A binder for this site on the sulfur carrier protein ThiS faces a mixed surface: greasy side chains lie among charged ones and exposed backbone. Covering the former means finding partners for any polar groups that lose their water.

Target sequence: MIRVNGKEFSWEEGMTVRRLLELKKYAYPRIMIKINGQFVRDENFDTTVIHDGDDVQCIHLMAGG

Starting minibinder, 88 residues: SRREREDKILSAIADLIQAAKEGDERALAREAARLLRVAKRAARAGLKRSVRRIFNKYISEISEGHEDSHAARILRRILRAIKRRVLQ

The two are predicted to dock like this:
């Protein structure tokens, strides 16, 4: 299990930030990501692996459409 | 390193945005002060172009397609003020 914005979420081995965003169905607006307090850049979403027990913050920029 | 200094700025901007969305005035002031400090340190380390690029990106994205909400107005005001102070 991981936490996403303070709520439990199922984790699977090899889960990337991109995969998490797909599972949460986050399309728009843009999202800022921190894992265990560390910022993850947009260009690293496809390669950044989330580990079991990680604390993930998804911070949505203000809605634009 | 440049990456480390940029990531500190990005992390502080993320926390500032979250504080504004939650309406937490104490957190907003705290995160604004932190953002000013990390941005000043980066500018003094020769990274003014990085600072300008990062601030311009988030000022633009916060403005983009959004109604004039209270949180968005405060965030733009804070980001512009810090940008001006750091890059002068």
């Amino acid at each position: 299990m991981i936490r996403v914005n303070g709520k439990e979420f199922s984790w699977e081995e090899g889960m990337t930030v991109r995969r998490l965003l797909e599972l949460k169905k986050y399309a728009y607006p843009r999202i800022m990501i921190k894992i265990n307090g560390q910022f993850v850049r947009d260009e690293n979403f496809d390669t950044t692996v989330i580990h079991d027990g990680d604390d993930v913050q998804c911070i949505h920029l203000m809605a634009g459409g | 390193s440049r990456r480390e200094r940029e990531d500190k700025i990005l992390s502080a901007i993320a926390d500032l945005i979250q504080a504004a969305k939650e309406g937490d005035e104490r957190a907003l002031a705290r995160e604004a002060a932190r953002l000013l400090r990390v941005a000043k340190r980066a500018a003094r380390a020769g990274l003014k172009r990085s600072v300008r690029r990062i601030f311009n990106k988030y000022i633009s994205e916060i403005s983009e397609g959004h109604e004039d909400s209270h949180a968005a107005r405060i965030l733009r005001r804070i980001l512009r003020a810090i940008k001006r102070r750091v890059l002068q």

All structures and binding effects here are computed, not measured. Each variant mutates the template, meaning the best binder so far. Residues belong to the binder unless marked as the target's.

## Variant 1

Problem: Ser11 hydrogen-bonds to target Lys34, and Lys21 to the backbone of target His60. Glu61 rests against target Arg30 and Leu61, while loop residue Gly65 has no steady partner. Do S11T, K21Q, E61K and G65N improve or worsen binding?

Solution: They worsen predicted binding, so the template stays. Gln21 keeps the backbone bond and Asn65 adds another, but Thr11 loses its hydrogen bond and Lys61 leaves target Arg30, perhaps through charge repulsion.

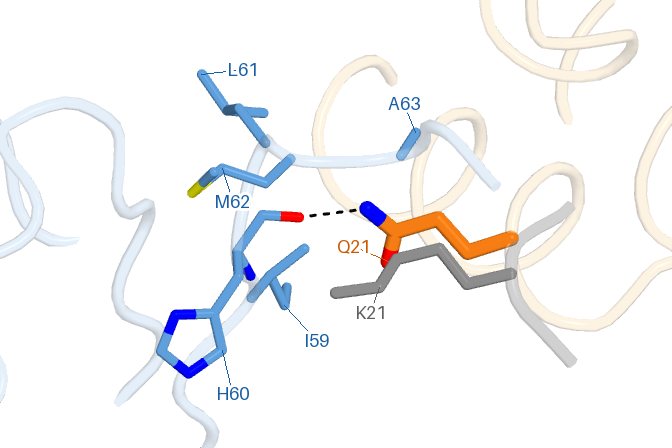
K21Q beside target residues Ile59 to Ala63, with the old side chain gray, the new one orange and the target blue. The close-ups each come from a single predicted structure, whose polar contacts are dashed; the discussion ignores those that don't recur across predictions.

## Variant 2

Problem: Leu10 in helix 1 meets target Phe39, and Tyr58 in helix 3 covers target Met32 and Leu61. Lys57 and Ala71 lack steady contacts. Is it correct that the L10E, K57L, Y58V, A71E variant outperforms the template?

Solution: Incorrect; it is predicted to underperform badly. Glu10 gains a salt bridge to target Arg30, but Val58 hardly reaches target Leu61. Lost hydrophobic cover probably outweighs the new charge pair.

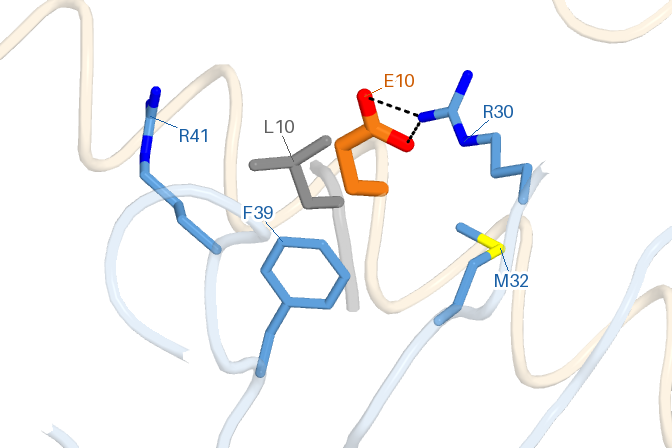
L10E with target Arg30, Met32, Phe39 and Arg41.

## Variant 3

Problem: Along helix 1, Glu6, Leu10, Ala14 and Lys21 meet target Arg41, Phe39, Met32 and His60, respectively. Would E6A, L10Q, A14R and K21R hurt binding?

Solution: Yes, they are predicted to hurt severely. No reliable pose emerges, so the new contacts are unknown. Arginine may be too bulky and polar for alanine's place against target Met32.

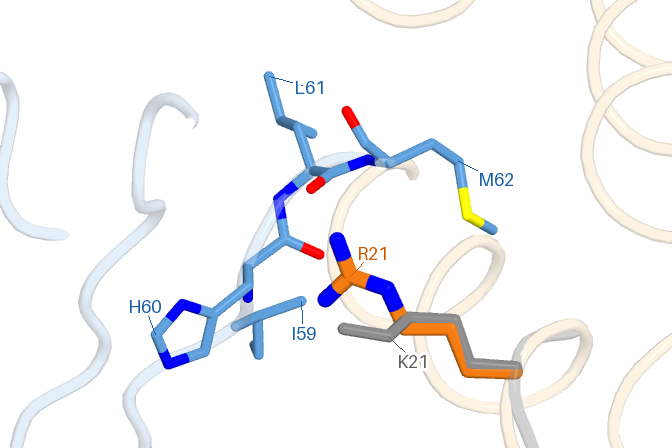
K21R laid onto the template's pose, near target Ile59, His60, Leu61 and Met62.

## Variant 4

Problem: S11Y and K21Y replace the hydrogen-bond partners of target Lys34 and His60, and G65M enlarges an unengaged loop residue. Do they leave binding intact?

Solution: No, modelled binding is greatly impaired. The binder cannot be placed with confidence; possibly two large rings crowd positions suited to slimmer polar groups.

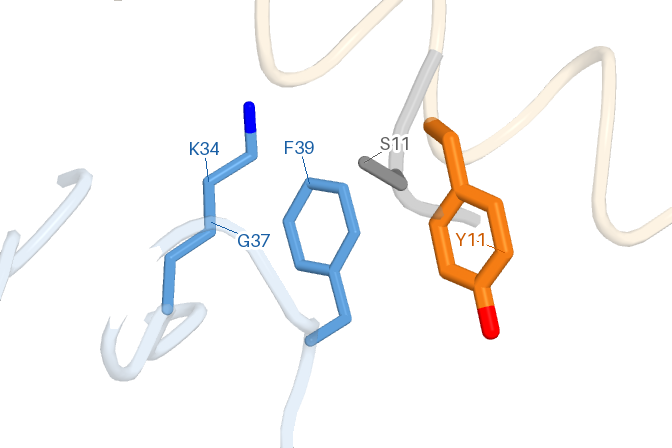
S11Y with target Lys34, Gly37 and Phe39.

## Variant 5

Problem: Leu10 and Ser11 engage target Phe39 and Lys34, Ile13 grazes target Met32, and Lys57 has no lasting partner. Do L10A, S11T, I13H and K57I strengthen or weaken the complex?

Solution: They weaken the predicted complex sharply, leaving its geometry uncertain. Alanine plausibly covers too little of target Phe39, although any of the four mutations could contribute.

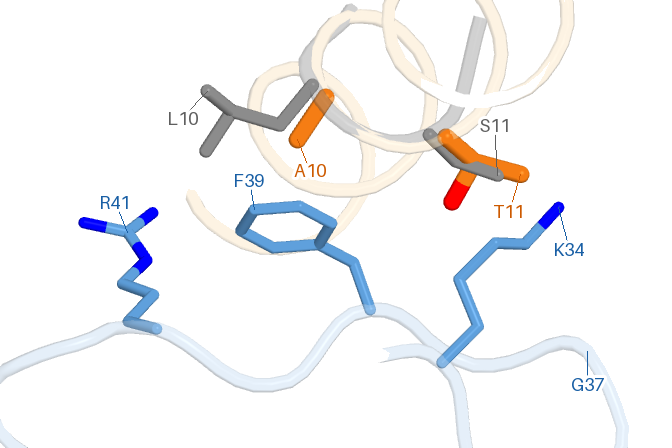
L10A and S11T laid onto the template's pose, near target Lys34, Phe39 and Arg41.

## Variant 6

Problem: In helix 1, Glu4 makes no steady contact, Leu10 lies against target Phe39, and Ile17 against target Ile59 and Leu61. Do E4R, L10F and I17V improve or worsen binding?

Solution: They improve predicted binding, and all three enter the template. Phe10 spans target Phe39 and Arg41, Val17 keeps both partners, and Arg4 stays unengaged. Elsewhere, Ile13 and Ala14 gain packing, and Lys57 forms a salt bridge with target Asp42. A flat ring suits both aromatic and arginine neighbors, which may explain the gain, though no mutation is tested alone.

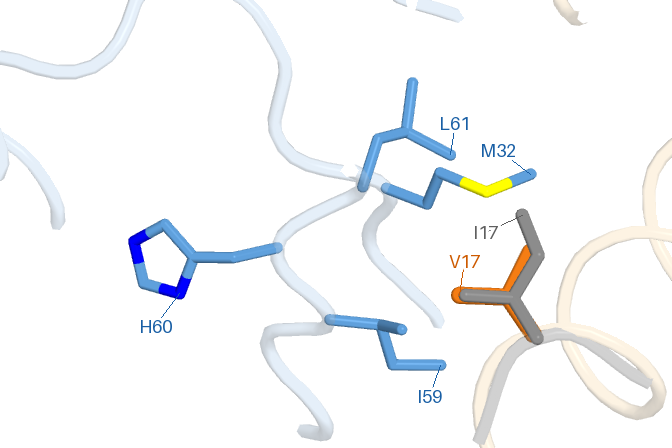
I17V with target Met32, Ile59, His60 and Leu61.

## Variant 7

Problem: Val17, Tyr58 and Ile62 all touch target Leu61, while Gln18 brushes target Ile59. Is it correct that the V17D, Q18N, Y58D, I62V variant outperforms the template?

Solution: Incorrect; it is computed to fall far short, with no dependable pose. The likely cost is forcing two water-loving carboxylates against a hydrophobic patch.

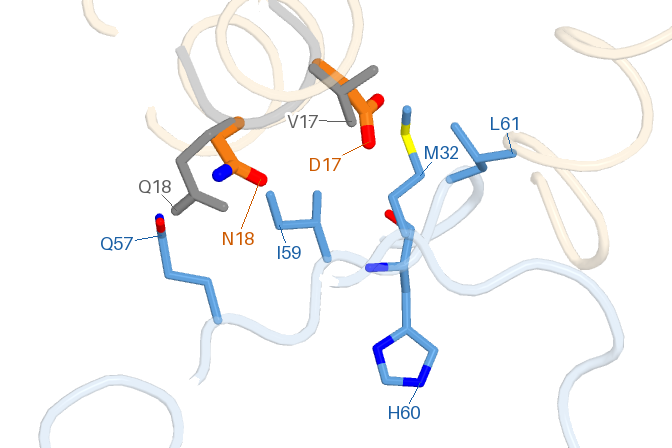
V17D and Q18N laid onto the template's pose, near target Met32, Ile59 and Leu61.

## Variant 8

Problem: Arg3 and Phe10 both meet target Arg41. Glu61 forms a salt bridge with target Arg30, which Glu64 only skims. Would R3Y, F10Y, E61N and E64Q hurt binding?

Solution: No, no real effect is predicted, and the template stays. Tyr10 preserves the ring contacts, Tyr3 hydrogen-bonds to target Asn44, and Gln64 to target Arg30. These bonds may offset the lost salt bridge.

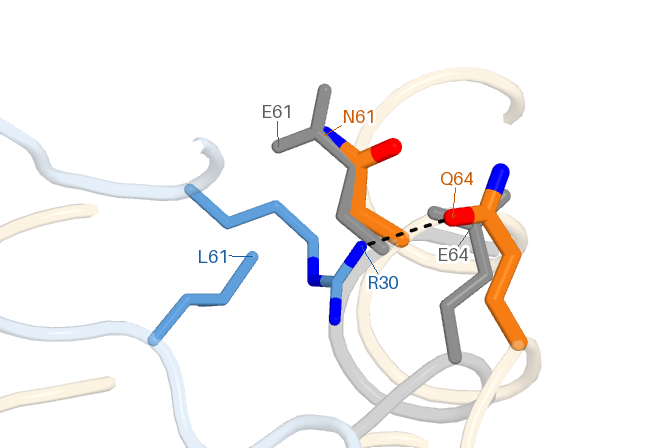
E61N and E64Q with target Arg30 and Leu61.

## Variant 9

Problem: Phe10 covers target Phe39 and Arg41, Ser11 bonds to target Lys34, and Tyr58 covers target Met32 and Leu61. Do F10L, S11D and Y58D leave binding intact?

Solution: No, predicted binding suffers heavily. Asp11 and Asp58 form salt bridges with target Lys34 and Arg30, but Leu10 loses target Arg41 and the tyrosine's packing disappears. Charge pairs again seem a poor exchange for nonpolar contact.

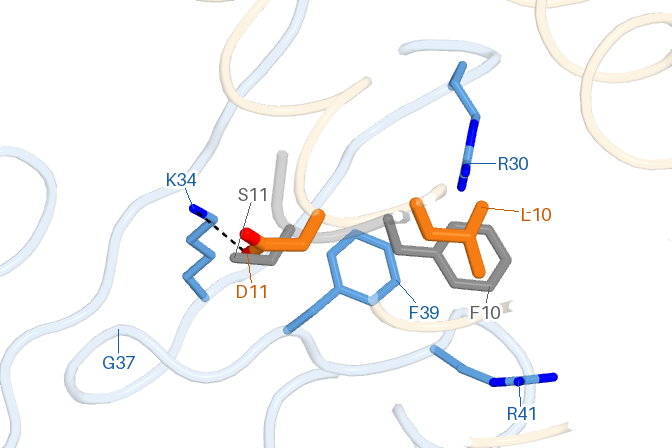
F10L and S11D with target Lys34, Phe39 and Arg41.

## Variant 10

Problem: Glu6 and Asp7 both form salt bridges with target Arg41, and Ile62 in helix 3 leans on target Leu61. Do E6A, D7N and I62F strengthen or weaken the complex?

Solution: They greatly weaken the modelled complex. Phe62 still meets target Leu61, but both salt bridges vanish. The neutral hydrogen bond from Asn7 to target Arg41 probably cannot replace them.

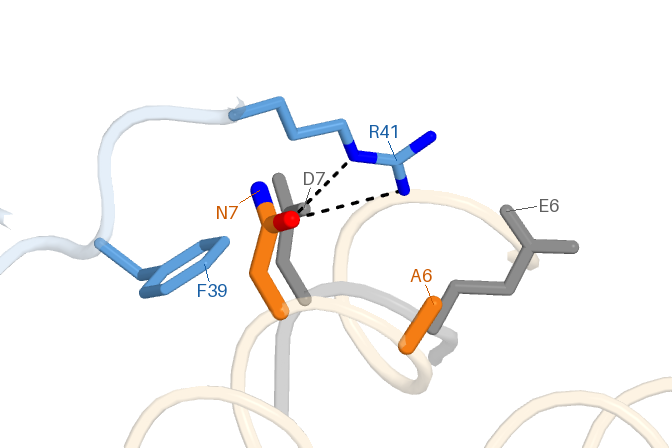
D7N and E6A with target Phe39 and Arg41.

## Variant 11

Problem: Gln18 and Glu64 lightly touch target Ile59 and Arg30, respectively. Lys21 bonds to the backbone of target His60, and Ala71 in helix 4 is unengaged. Do Q18A, K21N, E64R and A71T improve or worsen binding?

Solution: They improve computed binding, and all four join the template. Ala18 settles against target Ile59, Asn21 keeps the backbone bond, and Val17 reaches target Met32. Shorter side chains may let helix 1 sit more snugly. Arg64 lies near the like-charged target Arg30 and Thr71 only grazes the target, so neither offers an obvious explanation.

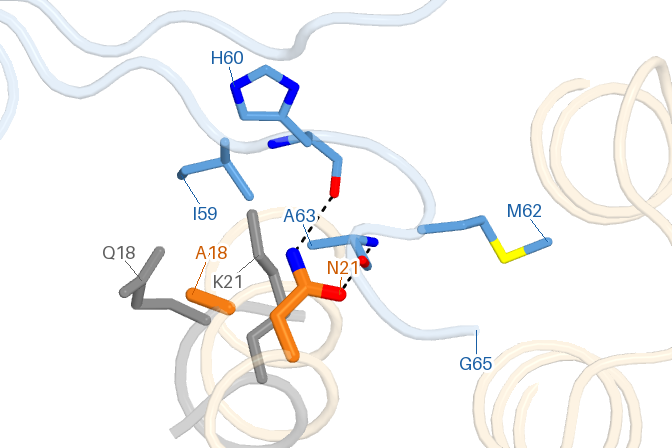
K21N and Q18A with target Ile59, His60, Met62 and Ala63.

## Variant 12

Problem: Glu61 pairs with target Arg30 and touches target Leu61; Ile9 and Glu67 have no steady partners. Is it correct that the I9V, E61L, E67R variant outperforms the template?

Solution: Incorrect; predicted performance is on par, and the template stays. Leu61 of the binder nestles against target Pro29 and Leu61, perhaps compensating for the missing salt bridge.

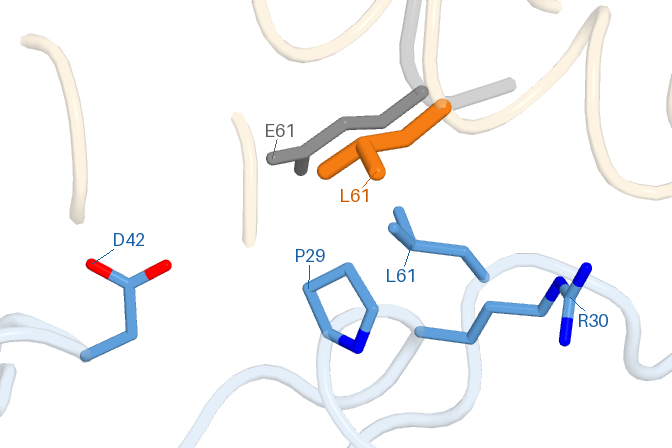
E61L with target Pro29, Arg30, Asp42 and Leu61.

## Variant 13

Problem: Asp7 and Phe10 engage target Arg41, Ile62 contacts target Leu61 and Met62, and Thr71 skims target Gly64. Would D7R, F10L, I62M and T71S hurt binding?

Solution: Yes, a large loss is predicted. Leu10 retains its position's contacts, but the new methionine scarcely meets the target. Arg7 puts a positive charge where target Arg41 had an acidic partner, a likely contributor.

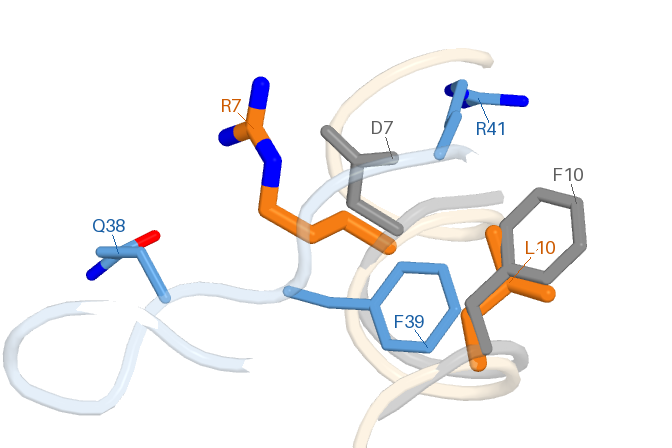
F10L and D7R with target Gln38, Phe39 and Arg41.

## Variant 14

Problem: Lys57 pairs with target Asp42, Ile62 sits against target Leu61 and Met62, and loop residue His66 is unengaged. Do K57R, I62W and H66I leave binding intact?

Solution: No, they impair predicted binding. Arg57 keeps the salt bridge but nears target Arg30, and Trp62 misses target Met62. The pose shifts, and Ile13, Ala14 and Ala18 lose contacts, possibly because tryptophan is too bulky.

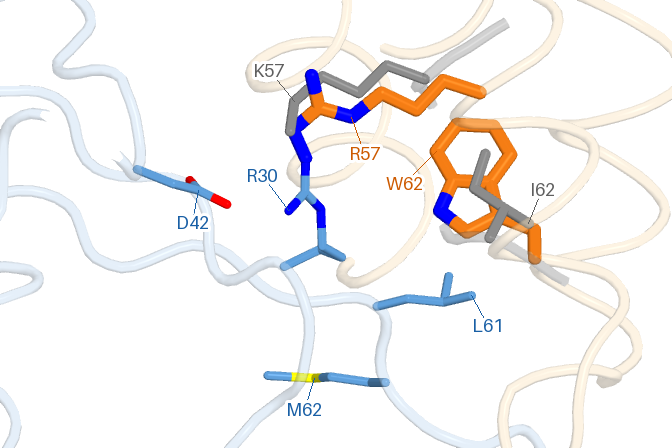
K57R and I62W with target Arg30, Asp42, Leu61 and Met62.

## Variant 15

Problem: E61L replaces the acidic partner of target Arg30, while S63E and E67R change residues without steady contacts. Do they strengthen or weaken the complex?

Solution: They are predicted to do neither, so the template stays. The new leucine lies against target Arg30 and Leu61, again suggesting that this position can manage without a charge.

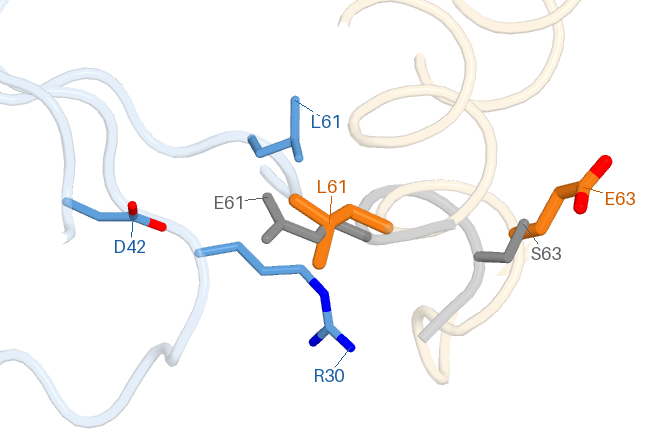
E61L and S63E with target Arg30, Asp42 and Leu61.

## Variant 16

Problem: Phe10 spans target Phe39 and Arg41, and Val17 touches target Met32, Ile59 and Leu61. Glu61 pairs with target Arg30, and His70 is unengaged. Do F10Q, V17I, E61L and H70P improve or worsen binding?

Solution: They worsen modelled binding. Gln10 loses target Arg41, and Ile17 loses target Met32. Since E61L appears in two neutral variants, the lost ring is a likelier cause, although proline could also disturb helix 4.

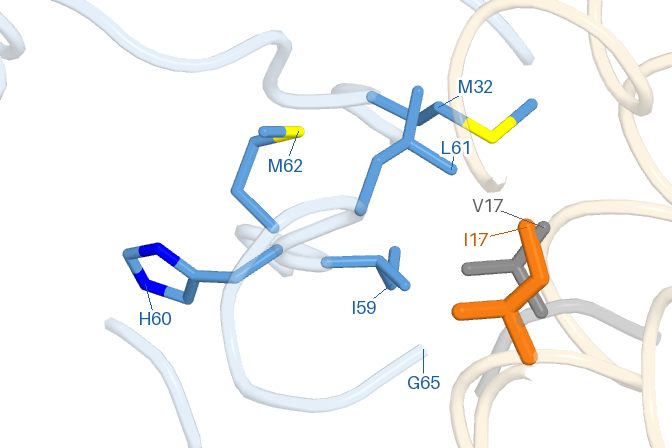
V17I with target Met32, Ile59, His60 and Leu61.

## What this target wants

The best design is variant 11, which carries E4R, L10F, I17V, Q18A, K21N, E64R and A71T. It is predicted to bind far better than the start, with a confidently modelled interface.

Final sequence: SRRRREDKIFSAIADLVAAANEGDERALAREAARLLRVAKRAARAGLKRSVRRIFNKYISEISRGHEDSHTARILRRILRAIKRRVLQ

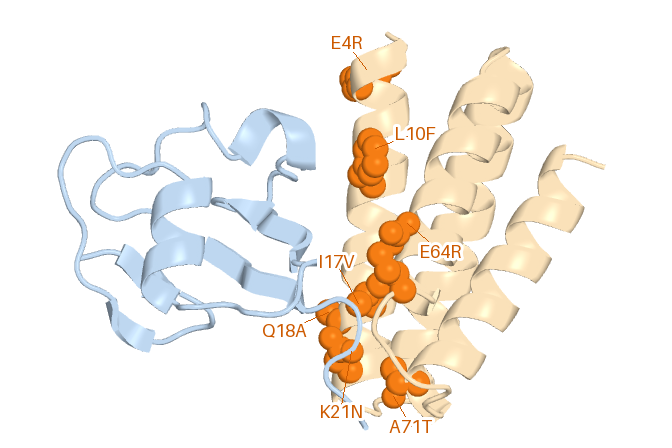
The final complex, with the target pale blue, the binder pale orange and side chains that differ from the start as orange spheres.

Because mutations come in groups, preferences at single positions are inferences. The predictions favor a hydrophobic center: an aromatic ring at position 10 against target Phe39 and Arg41, and compact Ala14, Val17 and Ala18, together with Ile13, Tyr58 and Ile62, over target Met32, Ile59, Leu61 and Met62.

Around that center, they favor acids at 6 and 7 for target Arg41, Ser11 and Asp15 for target Lys34, Lys57 for target Asp42, and a hydrogen-bonding residue such as Asn21 for the backbone of target His60. Position 61 tolerates glutamate, asparagine or leucine.

They disfavor charges at 10, 14, 17 or 58, removing the acids at 6 and 7, and replacing Ser11 or Ile62. An added salt bridge does not appear to repay lost packing at the center.